User: The target is a lipoyl-binding domain-containing protein from the Terrabacteria group.

Target sequence: MTEIIVPSLGMSGMDVTITAWFKEEGDAVEKGEPLFEITTEKLNQEIESPESGVLKKICKKEGDTAAVGELIAIIE

Starting binder: GRLVGFEVSDERVRELARRLLERRGGKPANVKFRRESDPSAKVIVNAVRDADGNLTVRIYAPVRSEEDRERIVREAVRALERALQ

The two are predicted to dock like this:
């Protein structure tokens, strides 16, 4: 089980917004494959899967905000 | 298939994406559609403006070849046109 959390972007305390998911629950994912996009007031960044597996659960959906360290999704 | 992201320079795509961004008040815009040749293949067109106001348009899709990229760009035009109706 691999937890995908909001990454530290070098900016303390700043929430991110999930602007797009590129995969759905149940999809197979590969290490390095784009999974979703986040944005802050300062940047827009795609987040790649850290491991291969199945995107088991999406905890934060398109439009949701999340703080650094919050759980976004689970890969098994 | 594995998604590949690539930046789009096609002028028609960029024009349509600009209009969609304007409709969203400058917030990132995402249009999702399925390949005409393979309805199981999902494509995302993403449009954002950076801090300098520059438009970046990217497509995320399972790409099979460079010729396939060109077909995906043409399909993206149609998807963007539908989104703007």
């Amino acid at each position: 089980m691999t937890e995908i959390i909001v990454p530290s972007l070098g900016m303390s305390g700043m929430d991110v917004t999930i602007t797009a998911w590129f995969k759905e629950e149940g999809d197979a994912v590969e290490k390095g494959e784009p999974l979703f996009e986040i944005t802050t007031e300062k940047l827009n960044q795609e987040i790649e899967s850290p491991e291969s597996g199945v995107l088991k659960k999406i905890c934060k959906k398109e439009g949701d905000t999340a703080a650094v360290g919050e759980l976004i999704a689970i890969i098994e | 298939g594995r998604l590949v992201g690539f930046e789009v320079s096609d002028e028609r795509v960029r024009e349509l994406a600009r209009r969609l961004l304007e409709r969203r008040g400058g917030k990132p815009a995402n249009v999702k559609f399925r390949r005409e040749s393979d309805p199981s293949a999902k494509v995302i067109v993403n449009a954002v403006r950076d801090a300098d106001g520059n438009l970046t348009v990217r497509i995320y899709a399972p790409v099979r070849s460079e010729e396939d990229r060109e077909r995906i760009v043409r399909e993206a035009v149609r998807a963007l046109e539908r989104a703007l109706q």

Reply: All structures and changes in binding described here are predictions, not measurements.

User: What do p.Pro28Ser and p.Lys32Glu do to the binder?

Reply: The mutant underperforms the starting design, our reference, in silico. On binder strand 2, Pro28 rests against target Thr19, while Lys32 bonds to target Trp21's backbone and pairs with Glu62. The mutant cannot be placed reliably, perhaps because glutamate turns that attraction into repulsion.

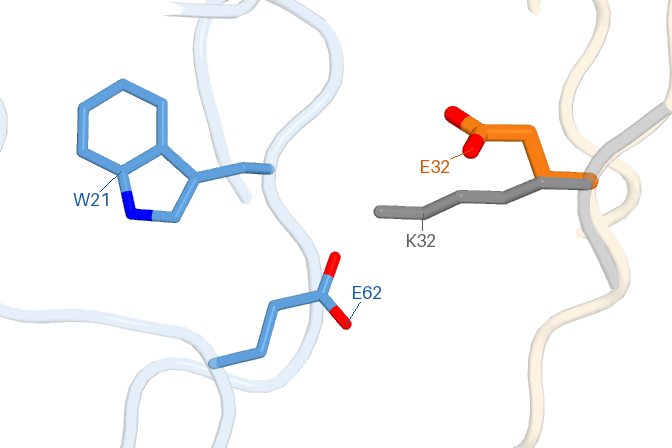
Binder p.Lys32Glu overlaid on the reference pose near target Trp21 and Glu62, with the old side chain gray, the new orange and target residues blue. In every panel, a dashed line is a polar contact in that particular model; a bond that most other predictions lack is treated as absent in the text.

User: And p.Leu3Phe with p.Lys42Glu?

Reply: They are predicted to be damaging. Binder loop residue Leu3 nestles against target Phe22, Lys23 and Glu33, and Lys42 on strand 3 forms a salt bridge with target Glu24. The new pose is uncertain; either a bulkier ring or the reversed charge could be responsible.

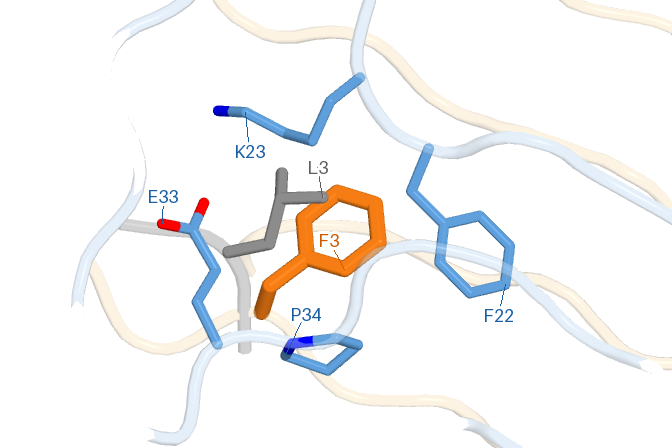
Binder p.Leu3Phe beside target Phe22, Lys23, Glu33 and Pro34.

User: What about p.Leu3Asn and p.Lys32Asn?

Reply: This pair underperforms in silico, with no dependable pose. Asparagine offers neither leucine's greasy surface for target Phe22 nor lysine's charge for target Glu62.

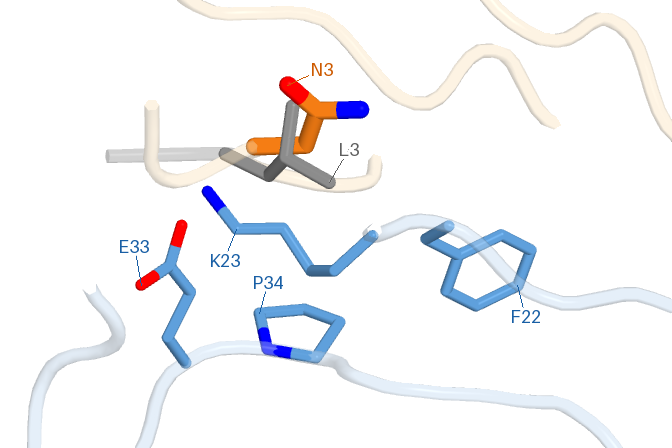
Binder p.Leu3Asn overlaid on the reference pose near target Phe22 and Glu33.

User: How do p.Arg2Glu and p.Lys42Arg fare?

Reply: The mutant underperforms in silico. Binder loop residue Arg2 pairs with target Glu30, lies against Glu33 and bonds to the backbone of Lys31 and Gly32. The new arrangement is unresolved, but position 42 stays positive, so an acid among those glutamates is the likelier culprit.

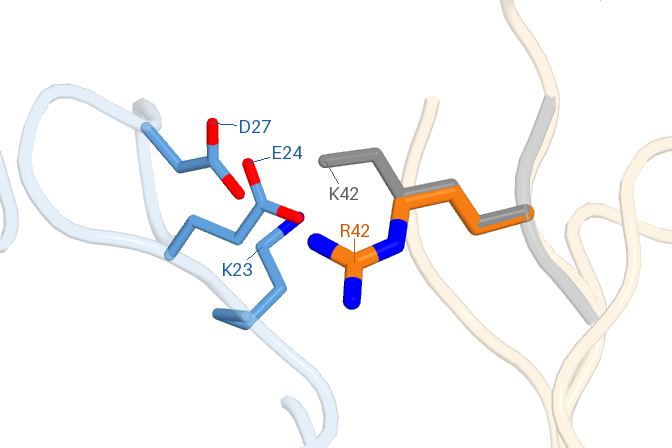
Binder p.Lys42Arg overlaid on the reference pose near target Glu24 and Asp27.

User: What happens with p.Pro28Phe and p.Ile44Tyr?

Reply: This mutant outperforms the reference by a wide margin in silico and replaces it. Binder Phe28 keeps the contact with target Thr19. On strand 3, Ile44 touched target Phe22, whereas Tyr44 also reaches Trp21. Binder Lys32 trades target Trp21 and Glu62 for a salt bridge with Glu24. Larger rings may bury more surface, though neither change can be credited alone.

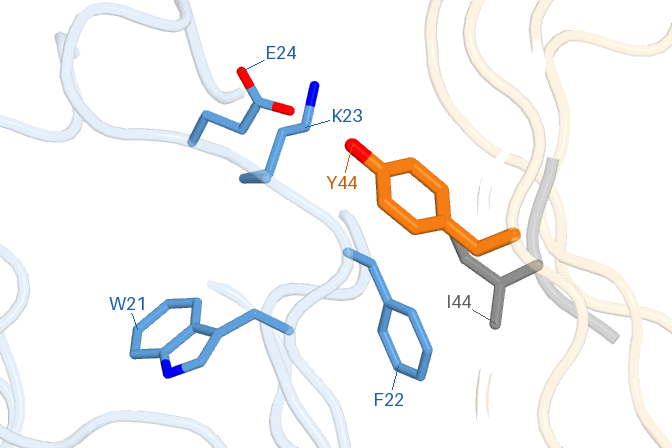
Binder p.Ile44Tyr beside target Trp21 and Phe22.

User: From there, what about p.Arg2Glu and p.Phe28Arg?

Reply: They are predicted to be severely damaging, and the binder's position becomes unclear. Glu2 would presumably repel target Glu30, while Arg28 puts a charge where a ring covered target Thr19.

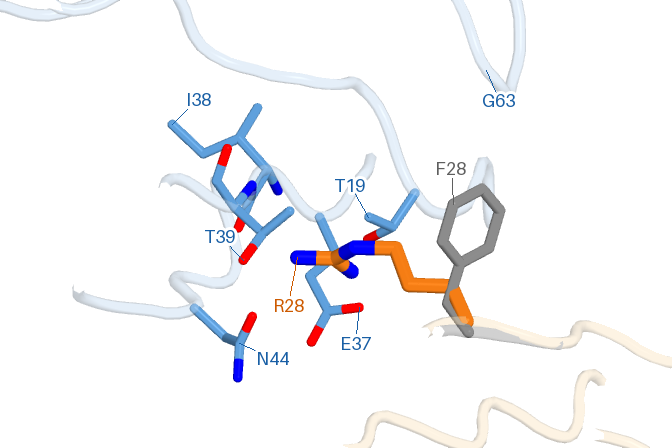
Binder p.Phe28Arg overlaid on the reference pose near target Thr19, Glu37 and Thr39.

User: And p.Asn30Leu with p.Asp50His?

Reply: The mutant underperforms badly in silico. On binder strand 2, Leu30 still touches target Ala20 but cannot make asparagine's hydrogen bond to the Thr19 backbone. Position 50 on strand 3 only grazes the target, before and after. Some contacts appear elsewhere, but binder Arg2 loses its salt bridge to target Glu30. The missing polar bonds may explain the drop.

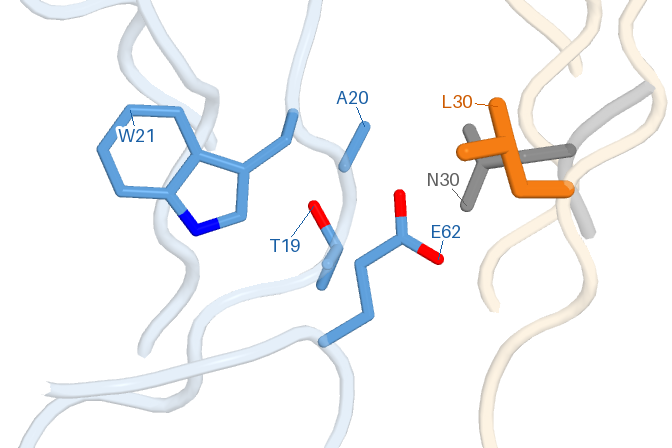
Binder p.Asn30Leu beside target Thr19 and Ala20.

User: What comes of p.Phe28Glu and p.Tyr44Trp?

Reply: A large loss in silico: the mutant underperforms and has no reliable pose. Glutamate is a poor substitute for the ring against target Thr19, and tryptophan might crowd target Trp21 and Phe22.

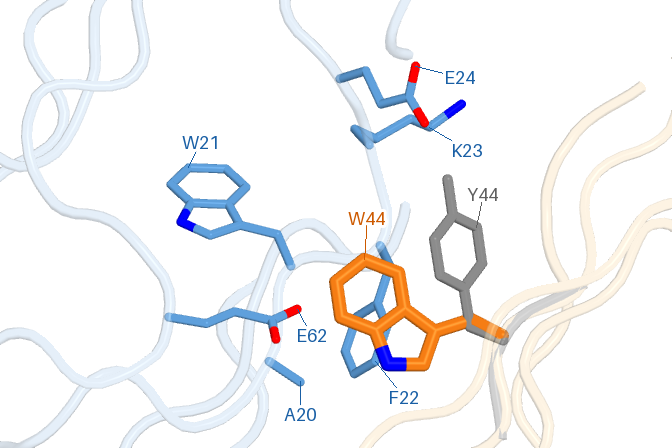
Binder p.Tyr44Trp overlaid on the reference pose near target Trp21 and Phe22.

User: How about p.Arg2Gln and p.Leu3Lys?

Reply: Together they are predicted to be highly damaging. No clear pose emerges, plausibly because the binder loop gives up both its charge partner for target Glu30 and its hydrophobic fit against Phe22.

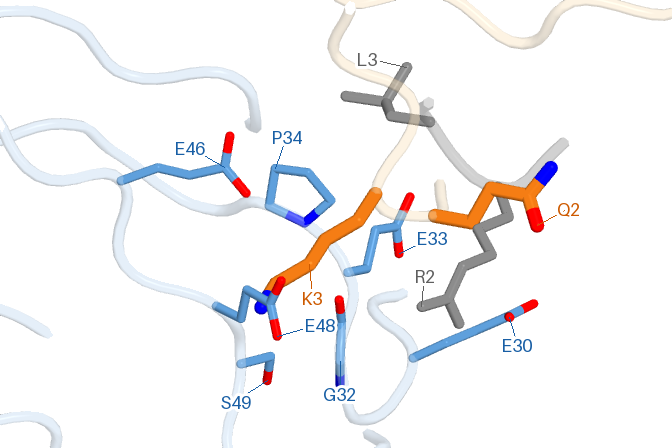
Binder p.Arg2Gln and p.Leu3Lys overlaid on the reference pose near target Glu30, Glu33 and Pro34.

User: And p.Phe28Pro with p.Tyr44Lys?

Reply: This mutant falls far short, underperforming in silico without a settled pose. It restores the original proline and puts a charge where tyrosine met target Trp21 and Phe22, probably weakening both packing sites.

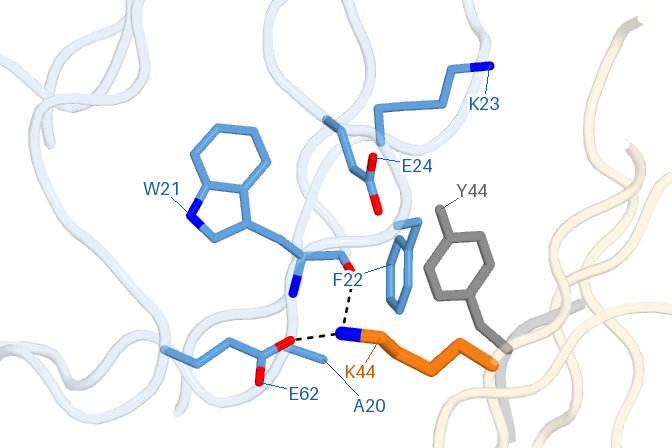
Binder p.Tyr44Lys beside target Trp21 and Phe22.

User: What do p.Arg2His and p.Tyr44Asp do?

Reply: They are predicted to be very damaging, and the docking is uncertain. Histidine is shorter than arginine and mostly neutral, a weaker partner for target Glu30. Aspartate would be ill suited to target Phe22, with acidic Glu24 nearby.

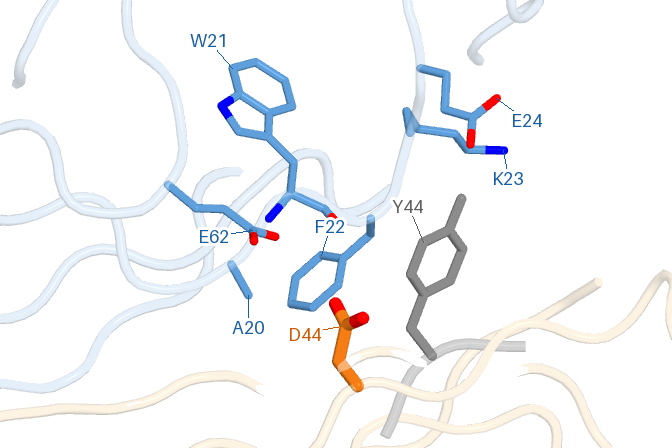
Binder p.Tyr44Asp beside target Trp21, Phe22 and Glu24.

User: What about p.Arg2Ser, p.Lys32Glu and p.Ala51Ile?

Reply: The trio underperforms heavily in silico. Binder Ser2 makes only a hydrogen bond to target Glu30, and Glu32 sets a like charge beside target Glu24, formerly a salt bridge partner. Loop position 51 remains marginal, brushing target Glu41 and now Lys42. Poorer charge matching seems the likeliest cause, though binder Tyr44 and Tyr60 also lose some packing.

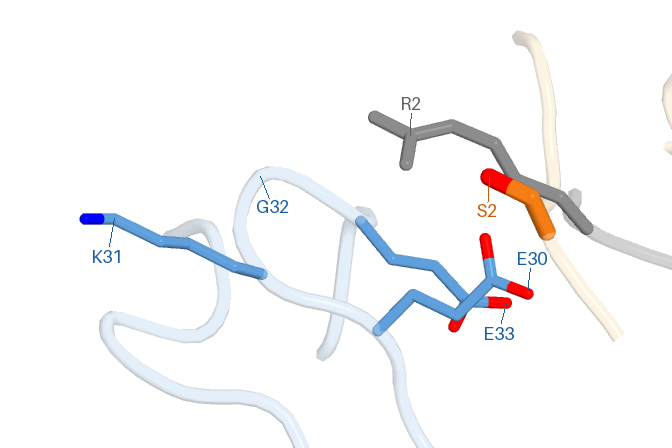
Binder p.Arg2Ser beside target Glu30, Lys31, Gly32 and Glu33.

User: And p.Phe28Tyr with p.Tyr44Leu?

Reply: These are predicted to be tolerated, roughly matching the reference, which stays. Binder Tyr28 keeps target Thr19 and adds Glu62, while Leu44 keeps target Phe22 but misses Trp21. Binder Lys32 loses its salt bridge. Position 44 apparently need not be aromatic, at least alongside Tyr28.

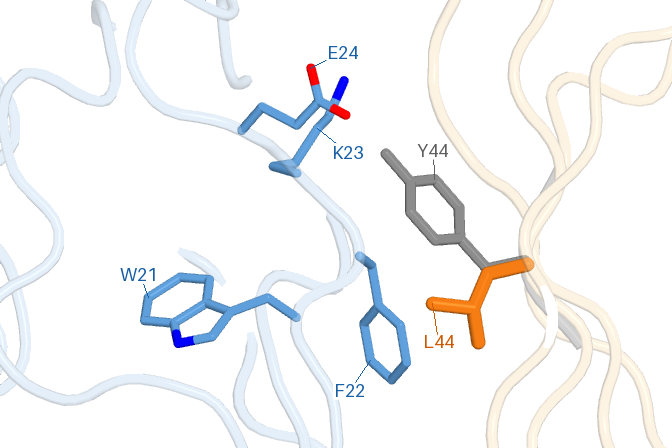
Binder p.Tyr44Leu beside target Trp21 and Phe22.

User: How do p.Arg23Lys, p.Phe28Arg and p.Val48Phe fare?

Reply: They are predicted to be strongly damaging, leaving the pose in doubt. Binder Arg23, on helix 1, has no lasting target contact. More plausible causes are the ring lost from target Thr19 or extra bulk on strand 3, where Val48 met target Asn44.

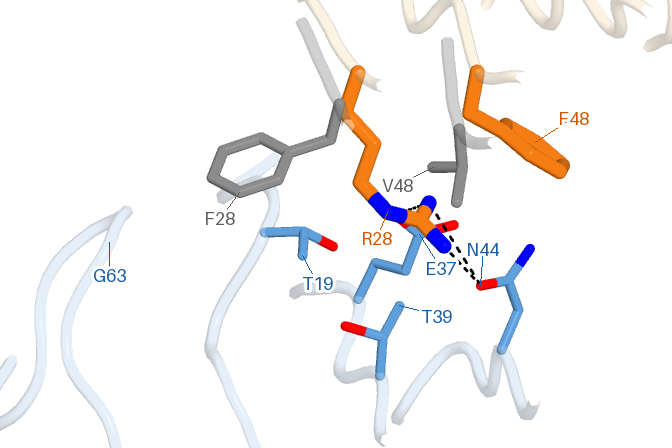
Binder p.Phe28Arg and p.Val48Phe near target Thr19, Thr39 and Asn44.

User: What about p.Arg2Lys and p.Asn46Ser?

Reply: The mutant underperforms in silico. Binder Lys2 touches target Glu33 but lacks arginine's salt bridge and backbone bonds, suggesting that charge alone is not enough. On strand 3, Ser46 keeps asparagine's hydrogen bond to target Glu37 but loses Phe22. Other contacts shift both ways, so the cause is not isolated.

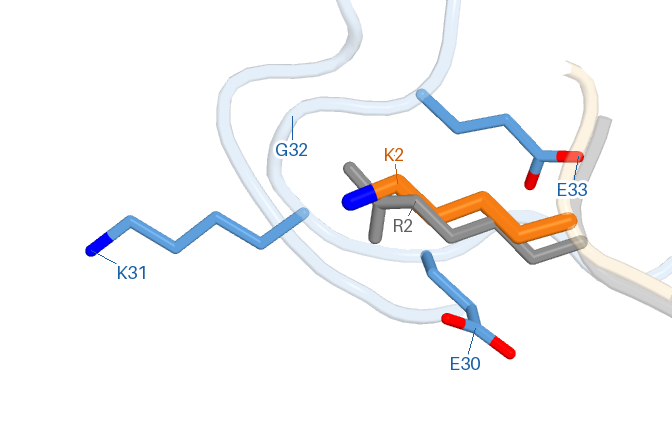
Binder p.Arg2Lys beside target Glu30, Gly32 and Glu33.

User: And p.Arg2Gln, p.Asn46Trp and p.Asp50Leu?

Reply: This combination underperforms sharply in silico and cannot be placed with confidence. Glutamine removes the charge facing target Glu30, and tryptophan may be too large for asparagine's spot by target Phe22 and Glu37. Binder Asp50 had little contact to lose.

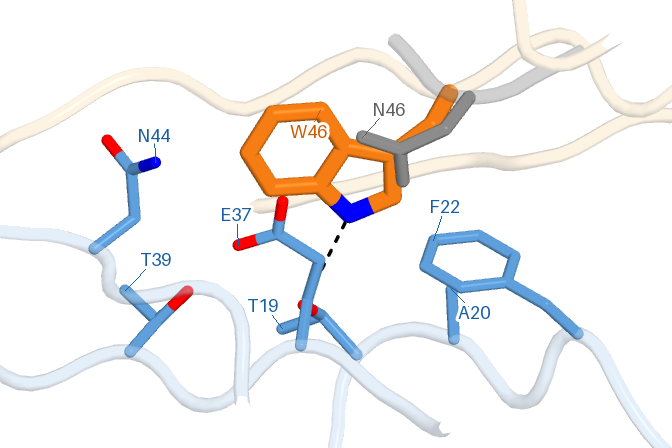
Binder p.Asn46Trp beside target Phe22 and Glu37.

User: What happens with p.Lys42Arg, p.Val48Leu and p.Ala83Leu?

Reply: The mutant outperforms the reference in silico and takes its place. Binder Arg42 keeps lysine's salt bridges to target Glu24 and Asp27, Leu48 still meets target Asn44, and position 83 on helix 2 makes no steady contact. Binder Phe28 gains target Thr17, Asn30 moves its backbone bond from target Thr19 to Trp21, and Tyr44 loses Trp21. These contacts do not clearly explain the gain.

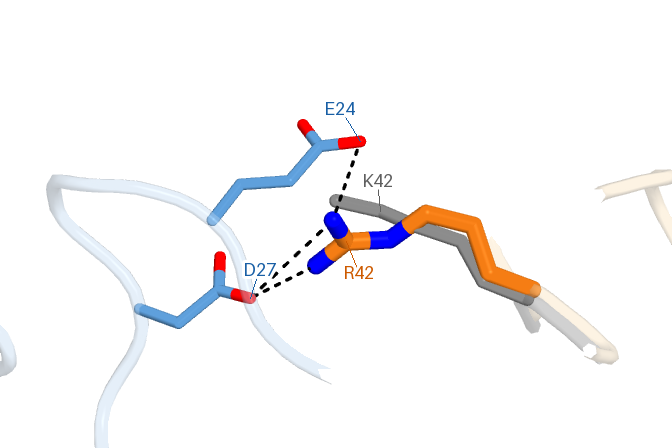
Binder p.Lys42Arg beside target Glu24 and Asp27.

User: From there, how about p.Leu3Lys, p.Phe28Ser and p.Lys32Asn?

Reply: They are predicted to be deeply damaging, with no trustworthy pose. The binder probably sacrifices hydrophobic cover on target Phe22, Thr17 and Thr19, along with a charge facing Glu24.

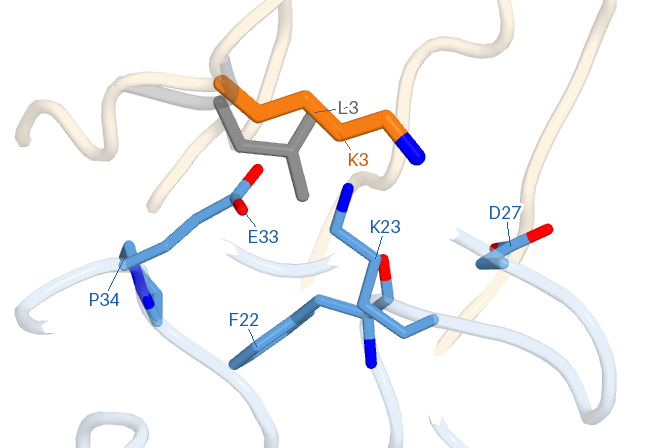
Binder p.Leu3Lys overlaid on the reference pose near target Phe22, Lys23 and Glu33.

User: And p.Arg42Ser with p.Tyr60Phe?

Reply: This pair underperforms in silico. Binder Ser42 no longer engages target Glu24 or Asp27. On strand 4, Phe60 keeps tyrosine's packing against target Phe22, Pro34 and Glu46, but lacks the hydroxyl that bonded to Glu46. Binder Arg2 also loses its salt bridge. Polar contacts thus appear to matter even when the ring stays in place.

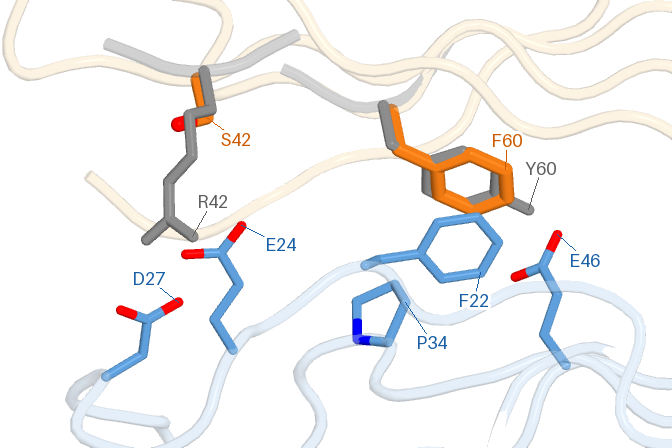
Binder p.Tyr60Phe and p.Arg42Ser near target Phe22, Glu24, Asp27, Pro34 and Glu46.

User: Which design is best overall?

Reply: The one carrying p.Pro28Phe, p.Lys42Arg, p.Ile44Tyr, p.Val48Leu and p.Ala83Leu. It far outperforms the start in silico, with a confidently predicted interface.

Final binder: GRLVGFEVSDERVRELARRLLERRGGKFANVKFRRESDPSARVYVNALRDADGNLTVRIYAPVRSEEDRERIVREAVRALERLLQ

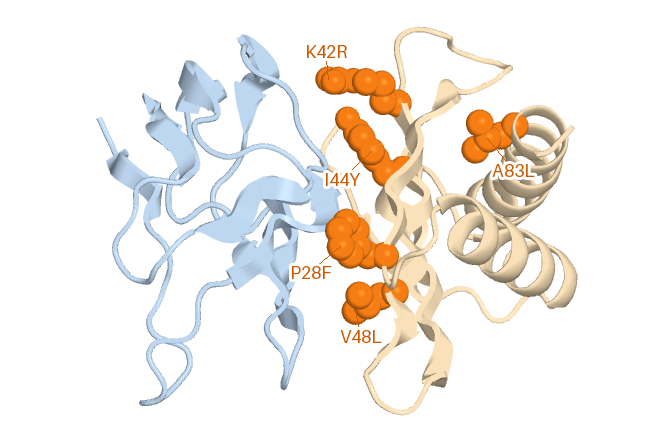
The final complex, target pale blue and binder pale orange, with side chains that differ from the start as orange spheres.

User: What does this target want from a binder?

Reply: The predictions favor hydrophobic packing bordered by positive charge. Target Phe22 is central, met by binder Leu3, Tyr44, Asn46 and Tyr60; leucine can also serve at 44. An aromatic ring at binder position 28 suits target Thr19 and its neighbors, and Leu48 fits against target Asn44.

Around this core, they favor binder Arg2 for target Glu30, and positive side chains at 32 and 42 for target Glu24 and Asp27. Hydrogen bonds are worth keeping from binder Asn30 to the target backbone, Asn46 to target Glu37 and Tyr60 to target Glu46.

They disfavor replacing Arg2, acids at binder positions 32 or 42, charged or small polar residues at 3, 28 or 44, and possibly tryptophan at 44 or 46. Because every mutant combines changes, each single-position preference remains an inference.